Q: What surface of the target does this antibody cover?

A: The target is an acylphosphatase from Alphaproteobacteria, and the antibody's variable domains cover a helix and the strands beside it. All structures and binding effects here are inferred by computation, not observed.

Q: Here are the sequences, numbered sequentially along each chain rather than by an antibody scheme.

Target: MPHITVEARITGKVQGVAYRAWTQSRARRLALNGYVQNEPFGSVRAVFAGERNAVNQMLDELWEGPGAASVTDVQSAPVEASKTTAEAAPSPAADGFSIRYGAD

Starting antibody: VH: QVQLVQSGAEVKKPGASVKVSCKGSGYTFTNKNMHWVRQAPGQRLEWIGEIHPLIEDTRYNQKFKGRVTLTVDISASTAYMELSSLRSEDTAVYYCARPLRGPGAFGIWGQGTLVTVSS VL: DVVMTQSPLSLPVTPGEPASISCRSSQSLNNSTLLSTFNWYLQKPGQSPQLLIYGVSNRASGVPDRFSGSGSGTDFTLKISRVEAEDVGVYYCMQRLNRTYTFGQGTKVEIK

Predicted structure:
Amino acid sequence: MPHITVEARITGKVQGVAYRAWTQSRARRLALNGYVQNEPFGSVRAVFAGERNAVNQMLDELWEGPGAASVTDVQSAPVEASKTTAEAAPSPAADGFSIRYGAD
Amino acid sequence: QVQLVQSGAEVKKPGASVKVSCKGSGYTFTNKNMHWVRQAPGQRLEWIGEIHPLIEDTRYNQKFKGRVTLTVDISASTAYMELSSLRSEDTAVYYCARPLRGPGAFGIWGQGTLVTVSS
Amino acid sequence: DVVMTQSPLSLPVTPGEPASISCRSSQSLNNSTLLSTFNWYLQKPGQSPQLLIYGVSNRASGVPDRFSGSGSGTDFTLKISRVEAEDVGVYYCMQRLNRTYTFGQGTKVEIK
């Protein structure tokens, strides 16, 4: 199965509702690498790297979220090559799936 | 306005293949999975499969696995369903459908494509 | 495998009277995430299916308030409080479970 990296942006009531912790738990169960973080205007940004089927399942589950969340949209995009440097993208093989706090 | 527009009716012989297209407009094509559903004359609706347009991962109803292939052309905002080794019982109207928001609710449907398989 | 069983399969009605359609799932929808994927569709004669009710009880845009849905677990119901001539067609329940989608057999509603 091909190994892919996809960026997602999740909008709705998705901050302050344990969405990042929920996402980390589900991504780890799917053996995905990457990260999830809050964005300044209330959305959540995530990067998922792993097997194509597992990434597809993760994108599907993002619509559900934890009980307190209310997801209105999930936008997916490929990760640009210039943004896969150490500053912008996860190391897919290195650290598993983490929560990043930089935009809180 | 969100629309799904399908290719026209097809008449095929047993053993042939058919490829039905579904063009989406009025939304960001890569944000919603495309589903395919068929209905043989007088029969219930039957889910065929789905494809994620960005990552092109697919899931198929086991009944059709091995005979159906779902693909997309992102630049044309078009999804395709190809069904091979056609039999007379594949005579049906084939629909594409898109979820309303997340998985589960097919809020937008194409107009349907009649595929007739006869000798 | 999930089986969705509708009853009745044929429902002749008199305009102005109520109608009720049941759908039973072979597997329980035991949390809100699973319930959010239970839906009802109407296929009017000669038309594509249209979404009526999503997430058990939410009316889709443009659906009159005479339509209502309810249920939990394995048992779900669609009600039409006062049937109109335009309500004829085949009603389908649908459920997503284990990332697969299963329709019921359909209930044909027609004016007697």

The first round changes heavy Ile55 to Leu. What happens?

A: Ile55, in CDR-H2, rests against target Ile4 and Asn56. Compared with the template, meaning the best design so far, the change is predicted to be damaging. No reliable pose emerges, but since leucine is equally large and hydrophobic, the position of the branch probably matters.

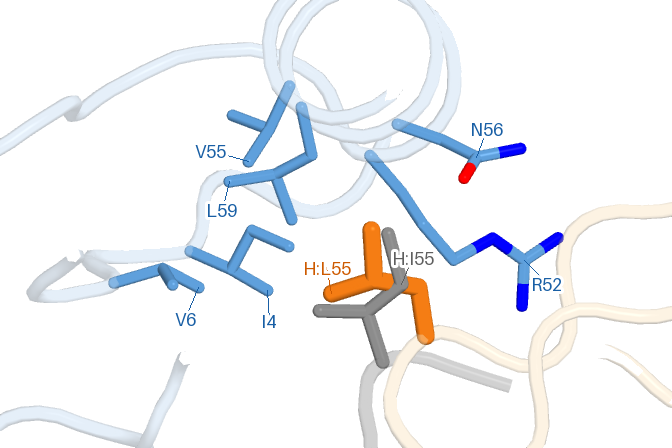
Heavy Ile55 to Leu near target Ile4 and Asn56, with the old side chain gray, the new one orange and target residues blue. The close-ups each come from a single predicted structure, whose polar contacts are dashed; only those that persist from model to model count as bonds in the text.

Q: What about heavy His52 to Tyr with heavy Leu54 to Lys?

A: In CDR-H2, His52 touches target Leu59, while Leu54 lies across target Ser76, Ala77 and Pro78. The pair is predicted to be damaging. Its contacts are uncertain; either a bigger ring or a charge at a packing site could be responsible.

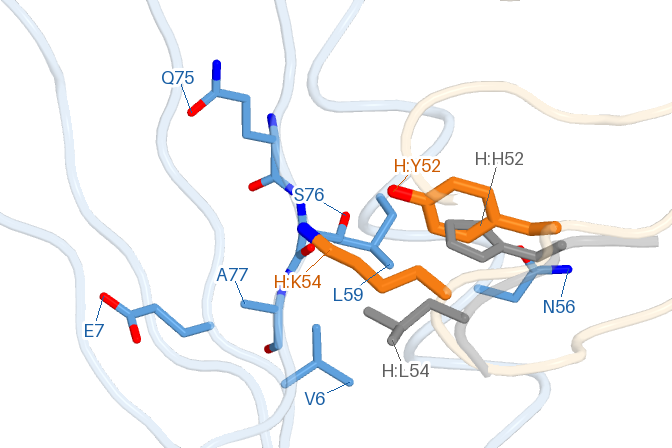
Heavy His52 to Tyr and Leu54 to Lys, overlaid on the template's pose near target Leu59, Ser76 and Ala77.

Q: And heavy Asn31 to Gln?

A: Asn31, in CDR-H1, contacts target Gln75 and hydrogen-bonds to the backbone of target Ser76. Glutamine is predicted to be advantageous and enters the template. It makes the same contacts, so they do not explain the gain, though a longer arm may place the amide more comfortably.

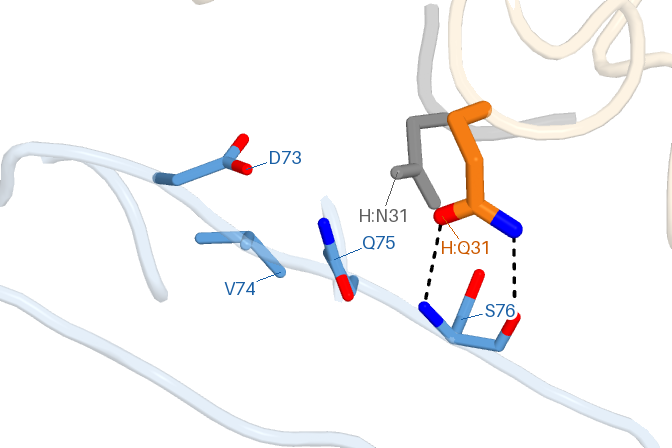
Heavy Asn31 to Gln beside target Gln75 and Ser76.

Q: How does heavy Arg59 to Tyr fare?

A: This CDR-H2 arginine has no lasting contact with the target. Replacing it is predicted to be damaging, and the pose is unresolved. The contacts offer no explanation, but positive charge may help near the target's acidic helix.

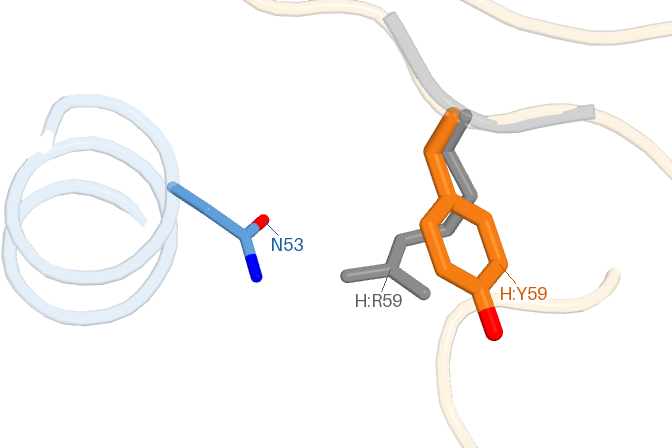
Heavy Arg59 to Tyr, overlaid on the template's pose near target Asn53.

Q: What of heavy Ile55 to Gln with heavy Pro103 to Met?

A: In the template, Ile55 meets target Ile4, Arg52 and Asn56, and its backbone hydrogen-bonds to that arginine. Pro103, in CDR-H3, sits against target Trp63. Together the changes are predicted to be strongly damaging, with no dependable pose. Both put flexible chains in place of compact ones, which may loosen packing, but their effects cannot be separated.

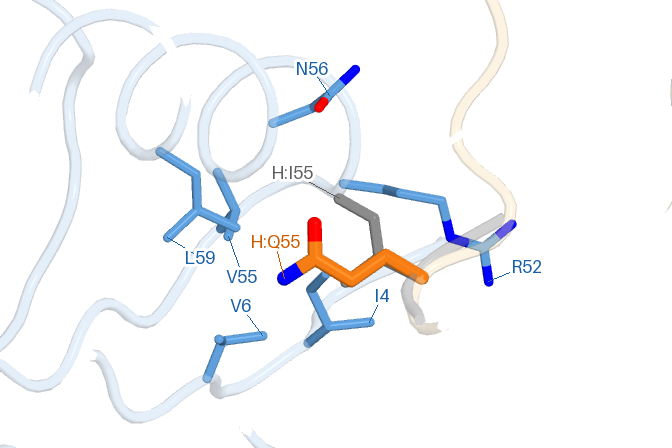
Heavy Ile55 to Gln, overlaid on the template's pose near target Ile4, Arg52 and Asn56.

Q: And heavy Gly102 to His?

A: Gly102, in CDR-H3, only grazes target Trp63. Histidine is predicted to be very damaging. Its placement is unclear; the loop may lack room for a ring, or need a backbone bend that glycine makes easily.

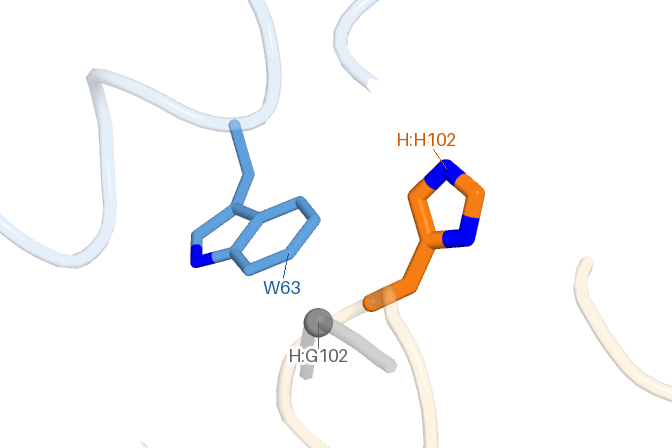
Heavy Gly102 to His beside target Trp63.

Q: What does heavy Pro103 to Val do?

A: It replaces the ring resting on target Trp63, and is predicted to be severely damaging. No clear pose results. Valine is also small and nonpolar, so proline's shape or its restraint of the backbone is probably what counts.

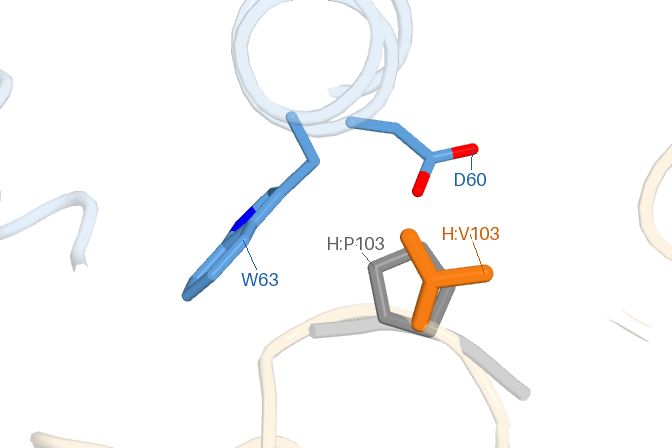
Heavy Pro103 to Val, overlaid on the template's pose near target Asp60 and Trp63.

Q: How about heavy Leu54 to Gln?

A: Leu54 covers the target strand from Ser76 to Pro78. The change is predicted to be highly damaging, leaving the new contacts uncertain. A polar amide is likely a poor partner for the nonpolar alanine and proline there.

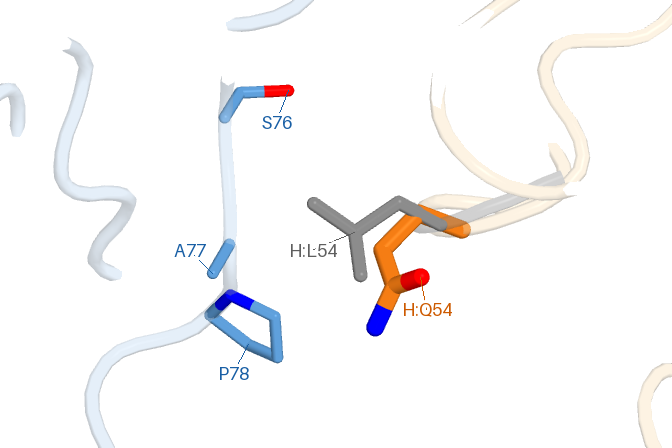
Heavy Leu54 to Gln beside target Ser76, Ala77 and Pro78.

Q: What follows from light Arg96 to Lys with light Arg99 to Tyr?

A: In CDR-L3, Arg96 forms a salt bridge with target Asp60, and Arg99 leans on target Gln57. The pair is predicted to be tolerated, essentially neutral, and is not carried forward. Lys96 keeps the bridge, Tyr99 touches and hydrogen-bonds to target Gln57, and heavy Arg59 gains a bridge to target Asp60. Both original roles seem to be preserved.

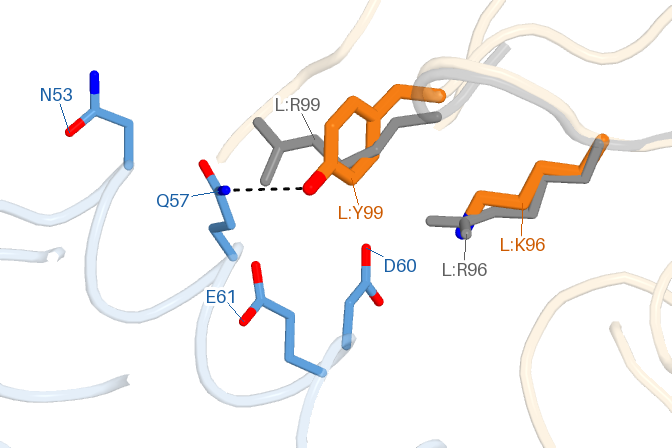
Light Arg96 to Lys and Arg99 to Tyr near target Gln57 and Asp60.

Q: And heavy Gly102 to Asp?

A: The glycine has just a glancing contact with target Trp63. Aspartate is predicted to be strongly damaging and gives no trustworthy pose. With two such different replacements faring badly, losing glycine itself looks like the cause.

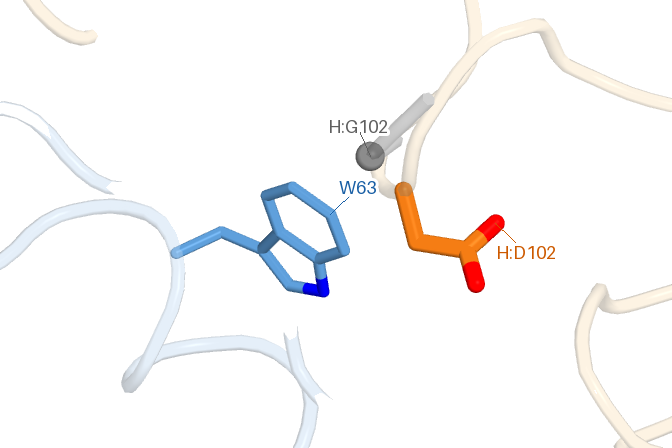
Heavy Gly102 to Asp, overlaid on the template's pose near target Trp63.

Q: What about heavy Pro103 to Trp?

A: Pro103 lies against target Trp63, and this change is predicted to be very damaging. The new ring cannot be placed with confidence. Neither a small nor a large hydrophobic residue substitutes, which again suggests a need for proline's geometry.

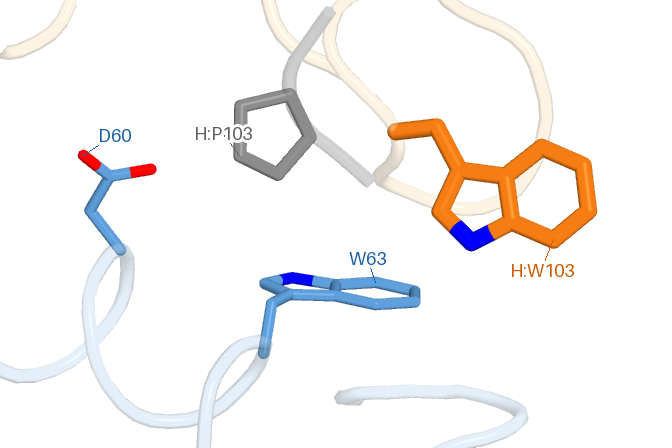
Heavy Pro103 to Trp, overlaid on the template's pose near target Asp60 and Trp63.

Q: How does heavy Gln31 to Glu turn out?

A: Gln31 touches target Gln75 and hydrogen-bonds to the target backbone at Ser76. Glutamate is predicted to be severely damaging, with an unsettled pose. Although similar in shape, its side chain cannot donate a hydrogen bond, and its charge may repel nearby target Asp73.

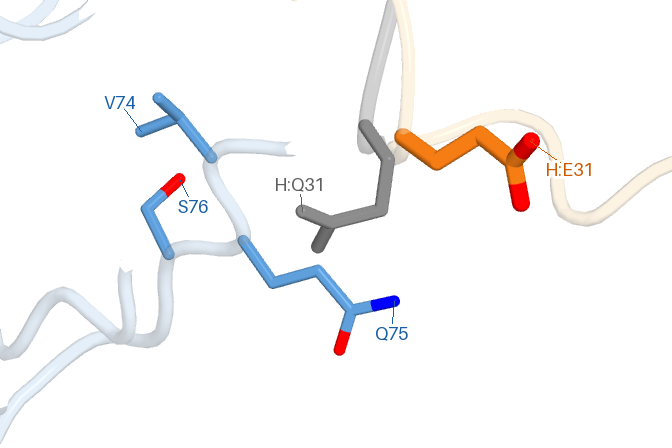
Heavy Gln31 to Glu, overlaid on the template's pose near target Gln75 and Ser76.

Q: And light Arg96 to Gln?

A: Arg96 pairs with target Asp60. The round is predicted to be highly damaging. The new contacts are unknown, but neutral glutamine cannot form the salt bridge that lysine retains, so charge appears to be the requirement.

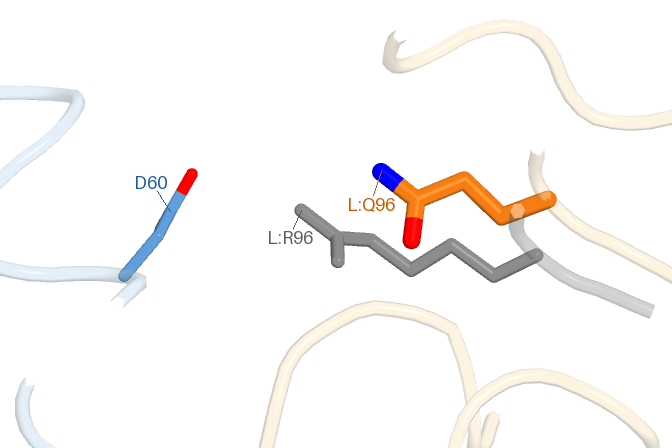
Light Arg96 to Gln beside target Asp60.

Q: What does light Thr33 to Pro do?

A: Thr33, in CDR-L1, rests on target Glu64. Proline is predicted to be strongly advantageous and joins the template. It only brushes Glu64, while heavy Pro103 gains contact with target Asp60. With so little direct contact, the benefit may come from stiffening the loop in a suitable shape.

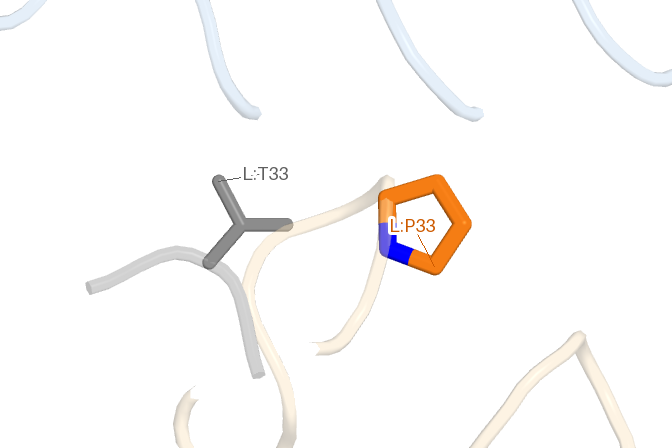
Light Thr33 to Pro, with the old binder overlaid on the new pose and no target residue close enough to draw.

Q: What about heavy His52 to Ile with heavy Gly102 to Gln?

A: His52 now contacts target Asn56, and Gly102 skims target Trp63. The combination is predicted to be very damaging and has no reliable pose. Glycine's loss is a plausible cause given earlier rounds, but Ile52 may contribute.

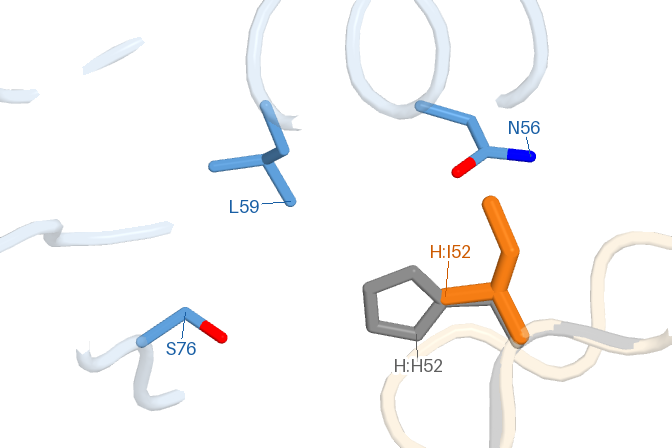
Heavy His52 to Ile, overlaid on the template's pose near target Asn56 and Leu59.

Q: And heavy Asn33 to Lys with heavy Asp57 to Asn?

A: Asn33, in CDR-H1, scarcely reaches target Asn56. Asp57, in CDR-H2, touches target Arg52, Asn53 and Asn56, hydrogen-bonding to the last. The pair is predicted to be highly advantageous, and both changes are kept.

Lys33 hydrogen-bonds to target Asn56 and forms a salt bridge with target Asp60. Asn57 keeps the aspartate's contacts except target Asn53. Elsewhere, light Leu35 settles against target Asp60 and Glu61, heavy His52 leaves target Asn56, and heavy Glu50 comes close to the like-charged target Asp60. Adding a positive charge and removing a negative one probably suits this acidic helix, though neither change can be credited alone.

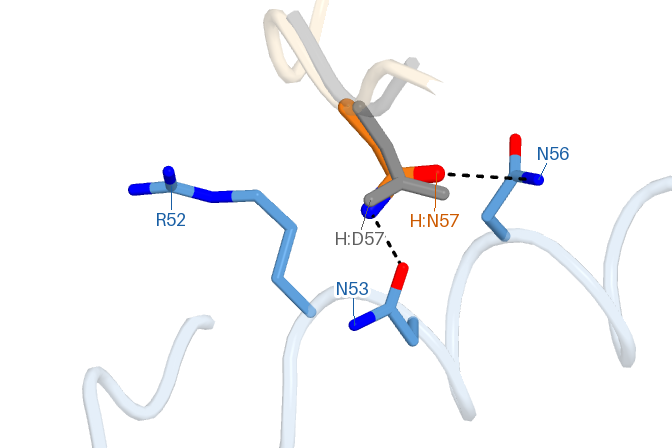
Heavy Asp57 to Asn beside target Arg52, Asn53 and Asn56.

Q: Which design is best overall?

A: The one combining heavy Asn31 to Gln, Asn33 to Lys and Asp57 to Asn with light Thr33 to Pro. It is predicted to bind far better than the start, with a confidently modelled interface.

Its sequence: VH: QVQLVQSGAEVKKPGASVKVSCKGSGYTFTQKKMHWVRQAPGQRLEWIGEIHPLIENTRYNQKFKGRVTLTVDISASTAYMELSSLRSEDTAVYYCARPLRGPGAFGIWGQGTLVTVSS VL: DVVMTQSPLSLPVTPGEPASISCRSSQSLNNSPLLSTFNWYLQKPGQSPQLLIYGVSNRASGVPDRFSGSGSGTDFTLKISRVEAEDVGVYYCMQRLNRTYTFGQGTKVEIK

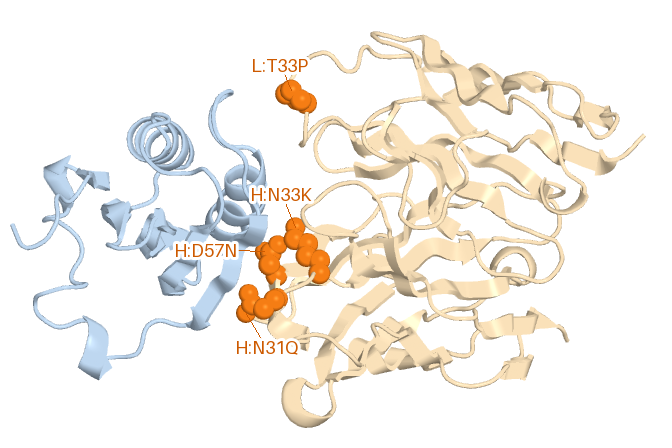
The whole final complex, with the target pale blue, the binder pale orange and side chains that differ from the start as orange spheres.

Q: So what does this target want from a binder?

A: The predictions favor positive charge around target Asp60, from heavy Lys33 and a basic residue at light position 96. They favor well-shaped hydrophobic side chains, with heavy Leu54 on target Ser76 to Pro78 and heavy Ile55 on target Ile4 and Asn56. Neutral amides supply hydrogen bonds, from heavy Gln31 to the target's Ser76 backbone and from heavy Asn57 to target Asn56. Loop shape seems to count too: heavy Arg101 and Pro103 rest on target Trp63 with glycine between them, and proline is preferred at light position 33.

They argue against any side chain at heavy 102, replacing heavy Pro103, Ile55 or Arg59, a polar residue at heavy 54, an acid at heavy 31, and losing the charge at light 96.